# Mutating a minibinder against 3-dehydroquinate dehydratase

The target is 3-dehydroquinate dehydratase from Proteus mirabilis.

Target sequence: MSENFHILLLNGPNLNLLGTREPETYGHLTLNDIVQSLSADAQALNVKLTHFQSNAEHELINKIHAARGNVDYILINPAAFTHTSVALRDALLGVNIPFIEIHLSNVYSREPFRHHSYLSDIATGVICGLGAEGYRFALQAAVNRLS

Starting binder: SLEALEAAERNPEREYDADSEDAREFIREIFEDPNGPLIGVILMKDEDDGKIIMTIIARDDDGNIKAYRIRER

In silico complex, binder last:
């Protein structure tokens, strides 16, 4: 049966401010710009893409729970929760959906507290420092692994 | 540009064995300078054996975007 795969894009706290906050670090594109470009890529790749952004940890966790049995791959830019959230880590482990972790900036060249990720050891991959193009690489990588 | 980035990633300038001294020296040099040529990093688990493939994206001396692959053996 030739079914479309379903990929869920999750964006953590403050990513709703992209395009105005620290553009030298994060670029000038808004989150909506990124999502629109990524949706066009998903359509061309014949996959279903849904997306969600929240500043609230529990909303991201609930979205991950709801993905169980429905979503084939997760793309997640966890933002600050990368460095703090065991709860997010445990949610991803609990649903057992493969995921790719995304960062717009090179977290390794920033503050020392950004060097540790609660997600990177359980992720399929990590992409950082490539700005908005990191999302596009992540989508293609997920599609490649599902096919 | 996305096109330049994709082209570099598909055609890495060099591939290293992760256990080699050359790889260790390259990683140390590229990561130690916060104002250096490093753009970004892609880490992916190989589907067949679970080993990590690291792709470092950086600018060369001419400003061109290049990729450098580092593989566990």
């Amino acid at each position: 049966m030739s079914e479309n795969f379903h990929i869920l894009l999750l964006n953590g706290p403050n990513l709703n401010l992209l395009g105005t906050r620290e553009p030298e670090t994060y670029g000038h594109l808004t989150l909506n710009d990124i999502v629109q470009s990524l949706s066009a890529d998903a359509q061309a790749l014949n996959v279903k893409l849904t997306h969600f952004q929240s500043n609230a940890e529990h909303e991201l966790i609930n979205k991950i729970h709801a993905a169980r049995g429905n979503v084939d791959y997760i793309l997640i830019n966890p933002a600050a929760f990368t460095h703090t959230s065991v709860a997010l880590r445990d949610a991803l482990l609990g649903v057992n959906i493969p995921f790719i972790e995304i960062h717009l900036s090179n977290v390794y060249s920033r503050e020392p507290f950004r060097h540790h990720s609660y997600l990177s050891d359980i992720a399929t991959g990590v992409i950082c420092g490539l700005g908005a193009e990191g999302y596009r690489f992540a989508l293609q990588a997920a599609v490649n692994r599902l096919s | 540009s996305l096109e330049a980035l994709e082209a570099a990633e598909r055609n890495p300038e060099r591939e290293y064995d992760a256990d080699s001294e050359d790889a260790r020296e390259f990683i140390r040099e590229i990561f130690e300078d916060p104002n250096g040529p490093l753009i970004g990093v892609i880490l992916m688990k190989d589907e067949d054996d679970g080993k990590i493939i690291m792709t470092i994206i950086a600018r060369d001396d001419d400003g061109n975007i290049k990729a450098y692959r580092i593989r566990e053996r």

Every structure and outcome here comes from computational prediction, and none is measured in an assay.

## The strands and first helix

Round 1 makes D46W in the binder's second strand, where D46 only grazes target R145. When D46W is introduced into the starting design, predicted binding is weakened. The variant has no reliable pose, but a bulky indole may fit poorly here, and any attraction between aspartate and arginine is lost. The starting design remains the template, the best design so far.

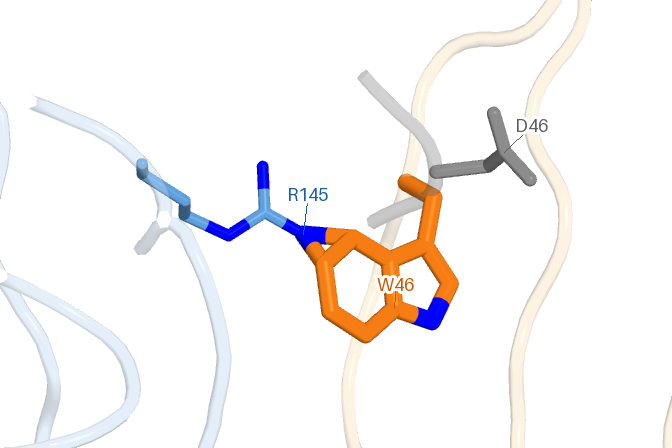
Close-up of D46W beside target R145, with the old side chain gray, the new one orange and target residues blue. Dashes in these pictures mark polar contacts in a single prediction; some don't hold up in repeat predictions, and the text doesn't count them.

Round 2 pairs I42A in the second strand with I57V in the third. I42 rests against target I127 and L130, and I57 also meets L130. This form of the binder is predicted to grip the target far less tightly, and is dropped. Its placement is uncertain. Both mutations trim side chains from one hydrophobic patch and probably leave a gap, though their shares of the loss cannot be separated.

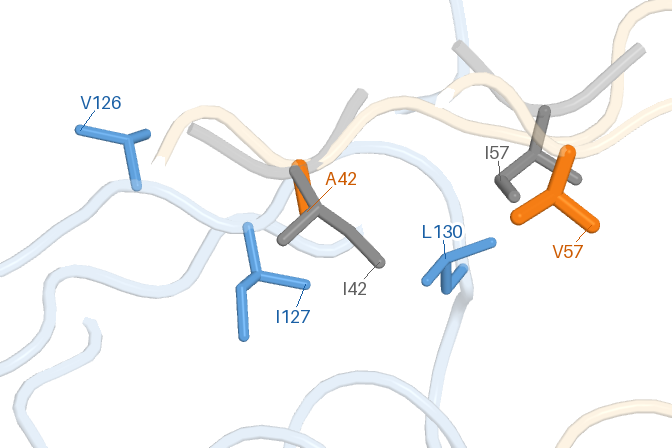
I42A and I57V, shown with target V126, I127 and L130.

Round 3 combines E9D in the first helix with E25K in the second. E9 lies against target F137, while E25 has no lasting contact with the target. Relative to the template, the pair strengthens the modelled association, and both mutations are carried forward. The shorter D9 still meets F137, and K25 stays off the interface. Binder I42 now reaches F137 too, L2 trades packing against target E133 for a backbone hydrogen bond, L5 leaves E133, and M44 leaves target R145. A small resettling or the change in charge may help, but neither mutation is tested alone.

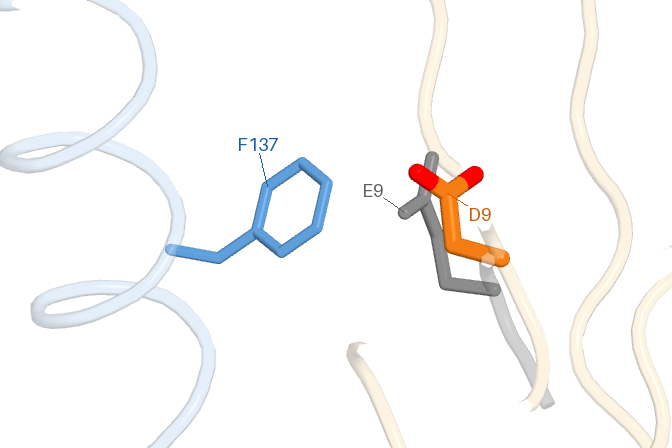
E9D beside target F137.

Round 4 makes M44G and K45I in the second strand. M44 sits against target I100 and G125. K45 hydrogen-bonds to the backbone of target D121 and A123, leans on T124, and bonds through its own backbone to T124 and R145. Carrying both mutations, the binder is severely impaired in predicted binding, so the template stands. No dependable pose emerges. Glycine removes the methionine's packing and isoleucine lacks the lysine's hydrogen-bonding amine, so either could be responsible.

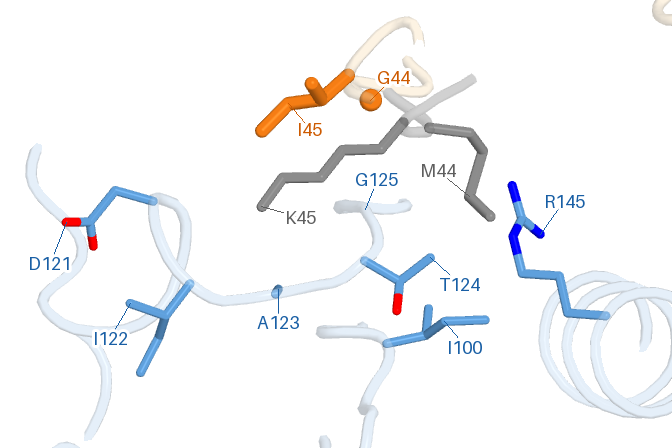
M44G and K45I among target I100, D121, A123, T124, G125 and R145.

Round 5 tries I53V at a third-strand position with no persistent target contact. Predicted affinity stays about the same, and the mutation is not kept. V53 is also off the interface, although M44 regains contact with target R145. Losing a methyl group here appears to matter little.

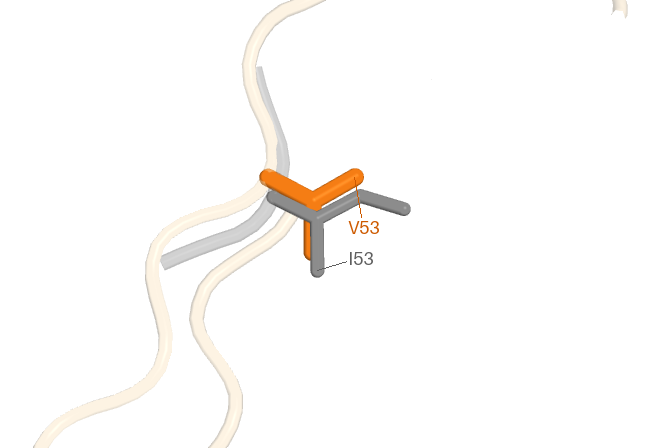
I53V, with no target residue near enough to draw.

## The N-terminus and the paired strand

Round 6 joins S1R with L43Q. The N-terminal S1 brushes target E133, while L43, in the second strand, pairs its backbone with target V126 and packs against that residue. Once both are made, the computed interaction is essentially preserved, and the template is retained. R1 skims target G129, and Q43 keeps the backbone bond without the packing. Binder L2 and L5 settle against target E133 and V41 against target C128, while L2 loses its hydrogen bond and L5 leaves target L130. The leucine side chain at 43 seems dispensable, unless the changes offset each other.

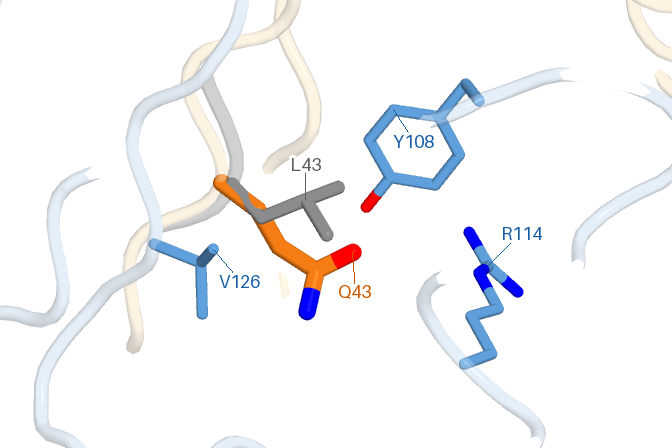
L43Q with target Y108, R114 and V126.

Round 7 makes S1Y, replacing the serine that lightly touches target E133. When S1Y enters the template, modelled binding is weakened, and serine stays. Y1 and L2 now pack against E133, and M44 against target T124, but the L2 hydrogen bond and the contact of L5 with target L130 disappear. The ring may nudge the helix, yet round 6 loses the same contacts without penalty, so they do not explain the result.

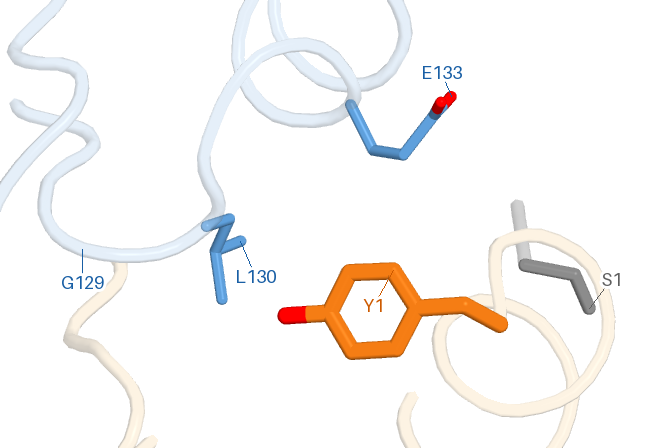
S1Y near target G129, L130 and E133.

Round 8 puts S1D at the same site on the fringe of target E133. The S1D form is expected to grip the target about as tightly, and is not adopted. D1 makes only glancing contact with E133, perhaps too little for the like charges to matter.

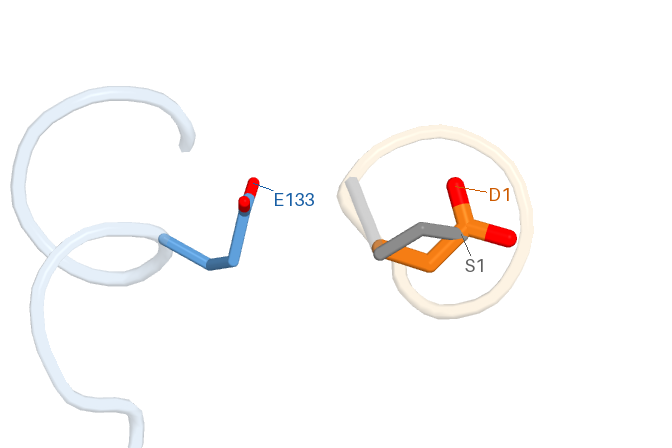
S1D beside target E133.

## The second strand and the helix face

Round 9 makes M44E, where methionine rests on target I100 and G125. Relative to the template, M44E greatly weakens the predicted association and is discarded. The variant cannot be placed with confidence. A likely cause is the cost of stripping water from a carboxylate to set it against a nonpolar surface.

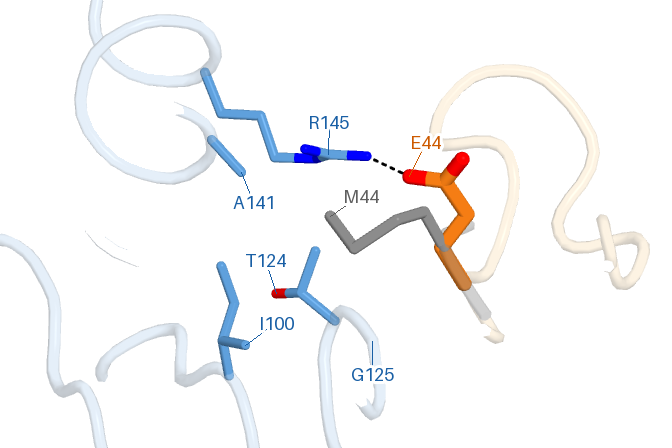
M44E with target I100, T124, G125, A141 and R145.

Round 10 combines L5H and M44Y. L5, in the first helix, contacts target L130 and F137, and M44 covers target I100 and G125. With both mutations, the binder is much impaired in computed binding, and neither is kept. There is no trustworthy pose. Histidine may be too polar for its patch, or tyrosine too large and rigid to replace a flexible methionine.

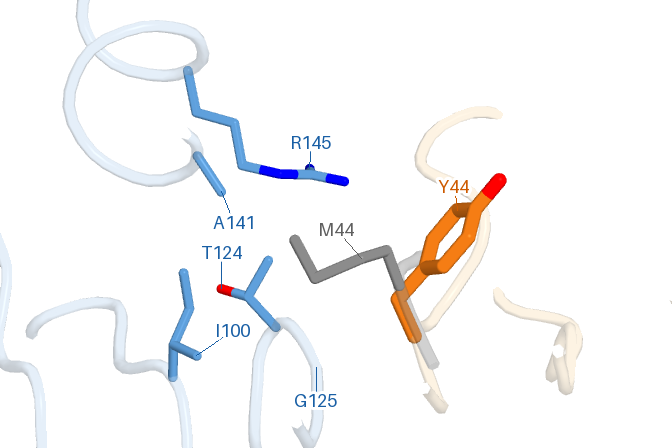
M44Y with target I100, T124, G125, A141 and R145.

Round 11 makes E6S in the first helix, where E6 just reaches target Q140. Predicted affinity for the E6S variant holds roughly level, leaving the template as it is. S6 has no stable target contact, which suggests that the glutamate contributes little.

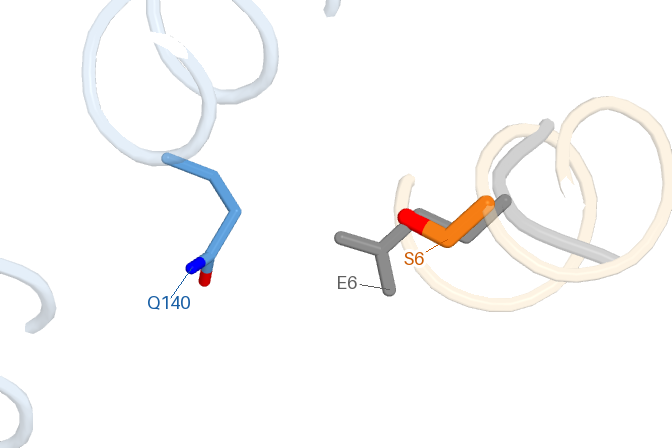
E6S near target Q140.

Round 12 tests L43K, at the leucine that both packs against target V126 and pairs with its backbone. Once L43K is made, the modelled interaction is strengthened, and K43 joins the template. The backbone bond persists and the packing goes. No new contact explains the gain, though lysine may suit a partly exposed position or offer favorable longer-range electrostatics.

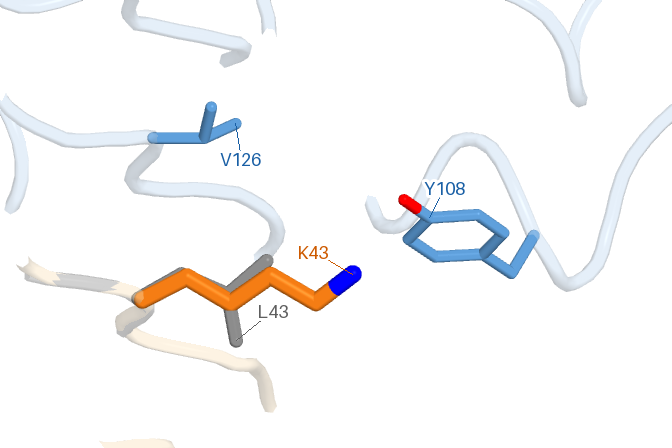
L43K beside target Y108 and V126.

Round 13 follows with K43P, changing the lysine whose backbone bonds to target V126. When proline is introduced, predicted binding is sharply weakened, so lysine stays. No reliable pose results. Proline has no amide hydrogen and restricts the backbone, which probably disrupts the pairing between binder and target strands.

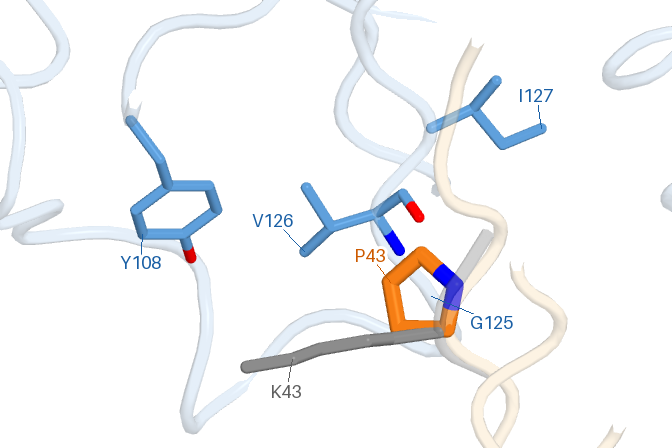
K43P laid onto the earlier design's pose, with target Y108, G125, V126 and I127.

Round 14 makes E6L. In the current template, E6 lies against target F137. The E6L form is predicted to grip the target more tightly and becomes the template. L6 meets the same ring. Since serine here changes little, the benefit probably comes from giving F137 a hydrophobic partner rather than simply removing a charge.

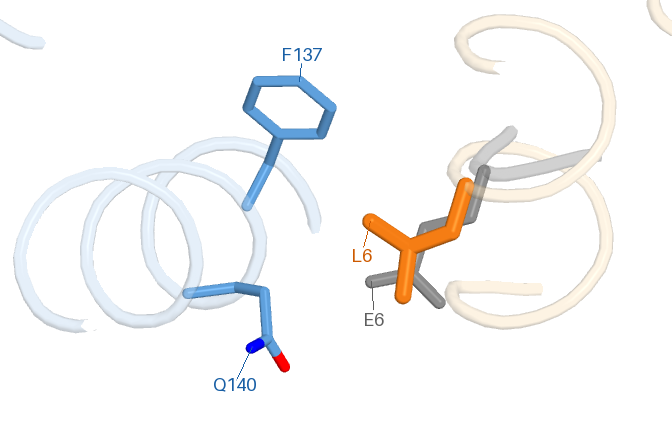
E6L with target F137 and Q140.

## Along the second strand to the flanks

Round 15 pairs G40S in the second strand with E47S in the following loop. G40 sits lightly against target C128, G129 and L130, and E47 leans on target R145. Relative to the template, the pair greatly weakens the computed association and is dropped. The pose is unresolved. There may be no room for a side chain at 40, and serine at 47 gives up a charge complementary to the arginine; the two effects are not isolated.

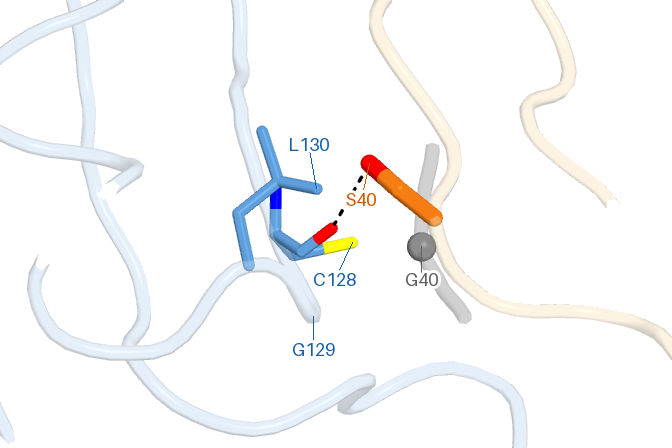
G40S beside target C128, G129 and L130.

Round 16 makes M44D, again at the methionine over target I100 and G125. Carrying M44D, the binder is heavily impaired in predicted binding, and methionine is retained. No convincing pose is found. Aspartate is both short and charged, so it presumably cannot supply the nonpolar packing.

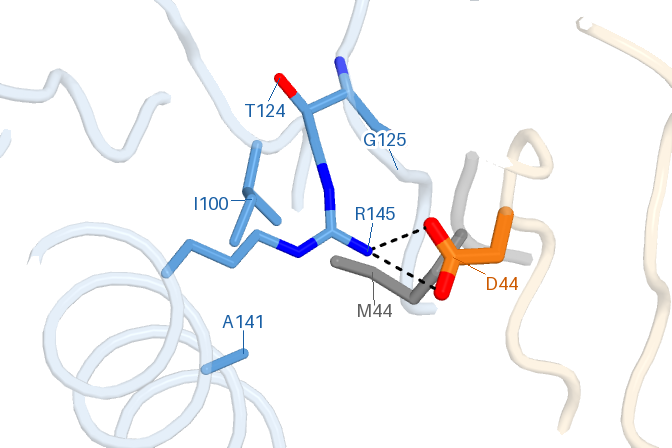
M44D with target I100, T124, G125, A141 and R145.

Round 17 tries E47F at the loop glutamate that rests on target R145. Predicted affinity goes down, and the mutation is left behind. F47 still lies against the arginine, suggesting that contact alone does not replace an opposite charge.

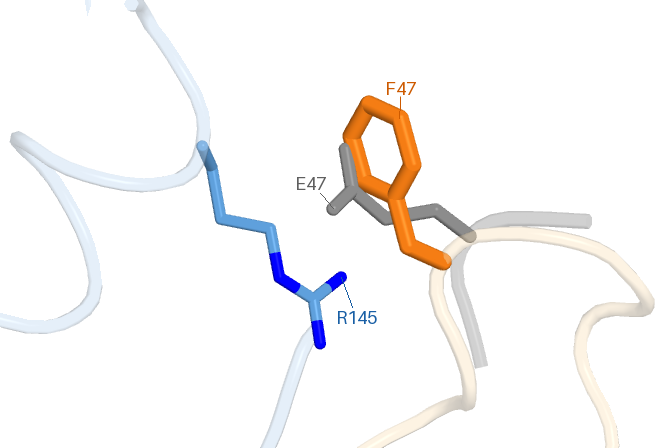
E47F beside target R145.

Round 18 repeats M44E on the template that now includes K43 and L6, with M44 still against target I100 and G125. Once it is made, the modelled interaction is again badly undermined, and the template stands. The pose is again uncertain. Gains elsewhere apparently cannot pay for a charge at this site.

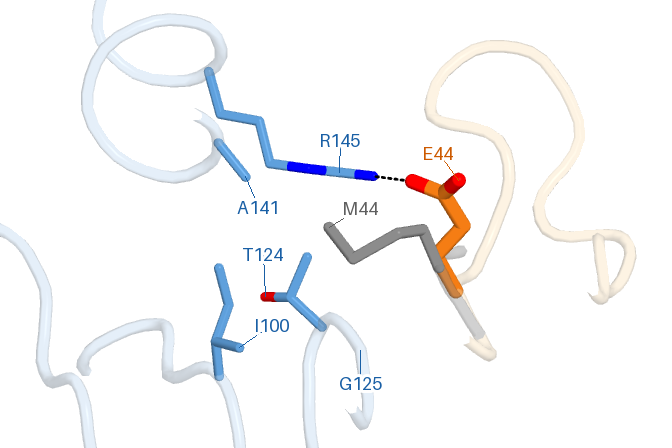
M44E among target I100, T124, G125, A141 and R145.

Round 19 makes F31N in the second helix, where F31 grazes target N106 and Y108. When F31N is introduced, predicted binding is left essentially unchanged, and it is not kept. N31 rests against Y108, and binder L6 gains contact with target Q140. This peripheral position does not seem to need an aromatic ring.

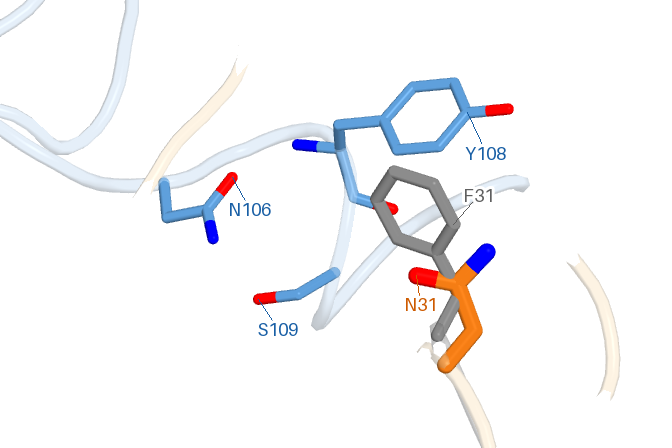
F31N near target N106, Y108 and S109.

## The whole interface

The best design is the template from round 14, carrying E6L, E9D, E25K and L43K. Its predicted binding is far better than that of the start, and its interface is modelled with confidence.

Final binder: SLEALLAADRNPEREYDADSEDARKFIREIFEDPNGPLIGVIKMKDEDDGKIIMTIIARDDDGNIKAYRIRER

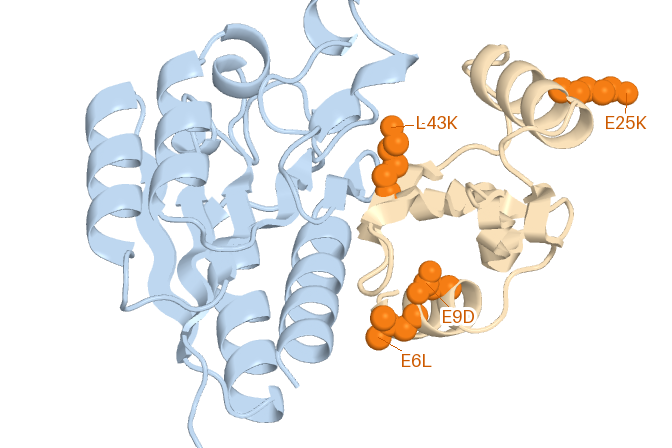
The whole final complex, with the target pale blue, the binder pale orange and side chains that differ from the start as orange spheres.

The predictions favor a binder strand that pairs with the target backbone, joining binder V41, K43 and K45 to target C128, V126 and T124, with K45 also bonding to the backbone of target D121 and A123. At 43, lysine is preferred to leucine, and proline is best avoided. Position 44 favors flexible, nonpolar methionine over target I100 and G125. Acidic residues there are strongly disfavored, and glycine and tyrosine also fare badly, though each is tested only alongside another mutation.

The models also favor hydrophobic cover for target I127, L130 and F137, supplied by binder L2, L5, L6, I39, I42 and I57. Leucine does better than glutamate at 6, while shrinking 42 and 57 together is very costly. D9 and K25 are supported only as a pair.

Near target R145, the predictions prefer acidic D46 and E47 to the aromatic replacements tried, and glycine remains the safer choice at binder position 40. Positions 1, 31 and 53 tolerate some change without predicted gain, although tyrosine at the N-terminus is disfavored.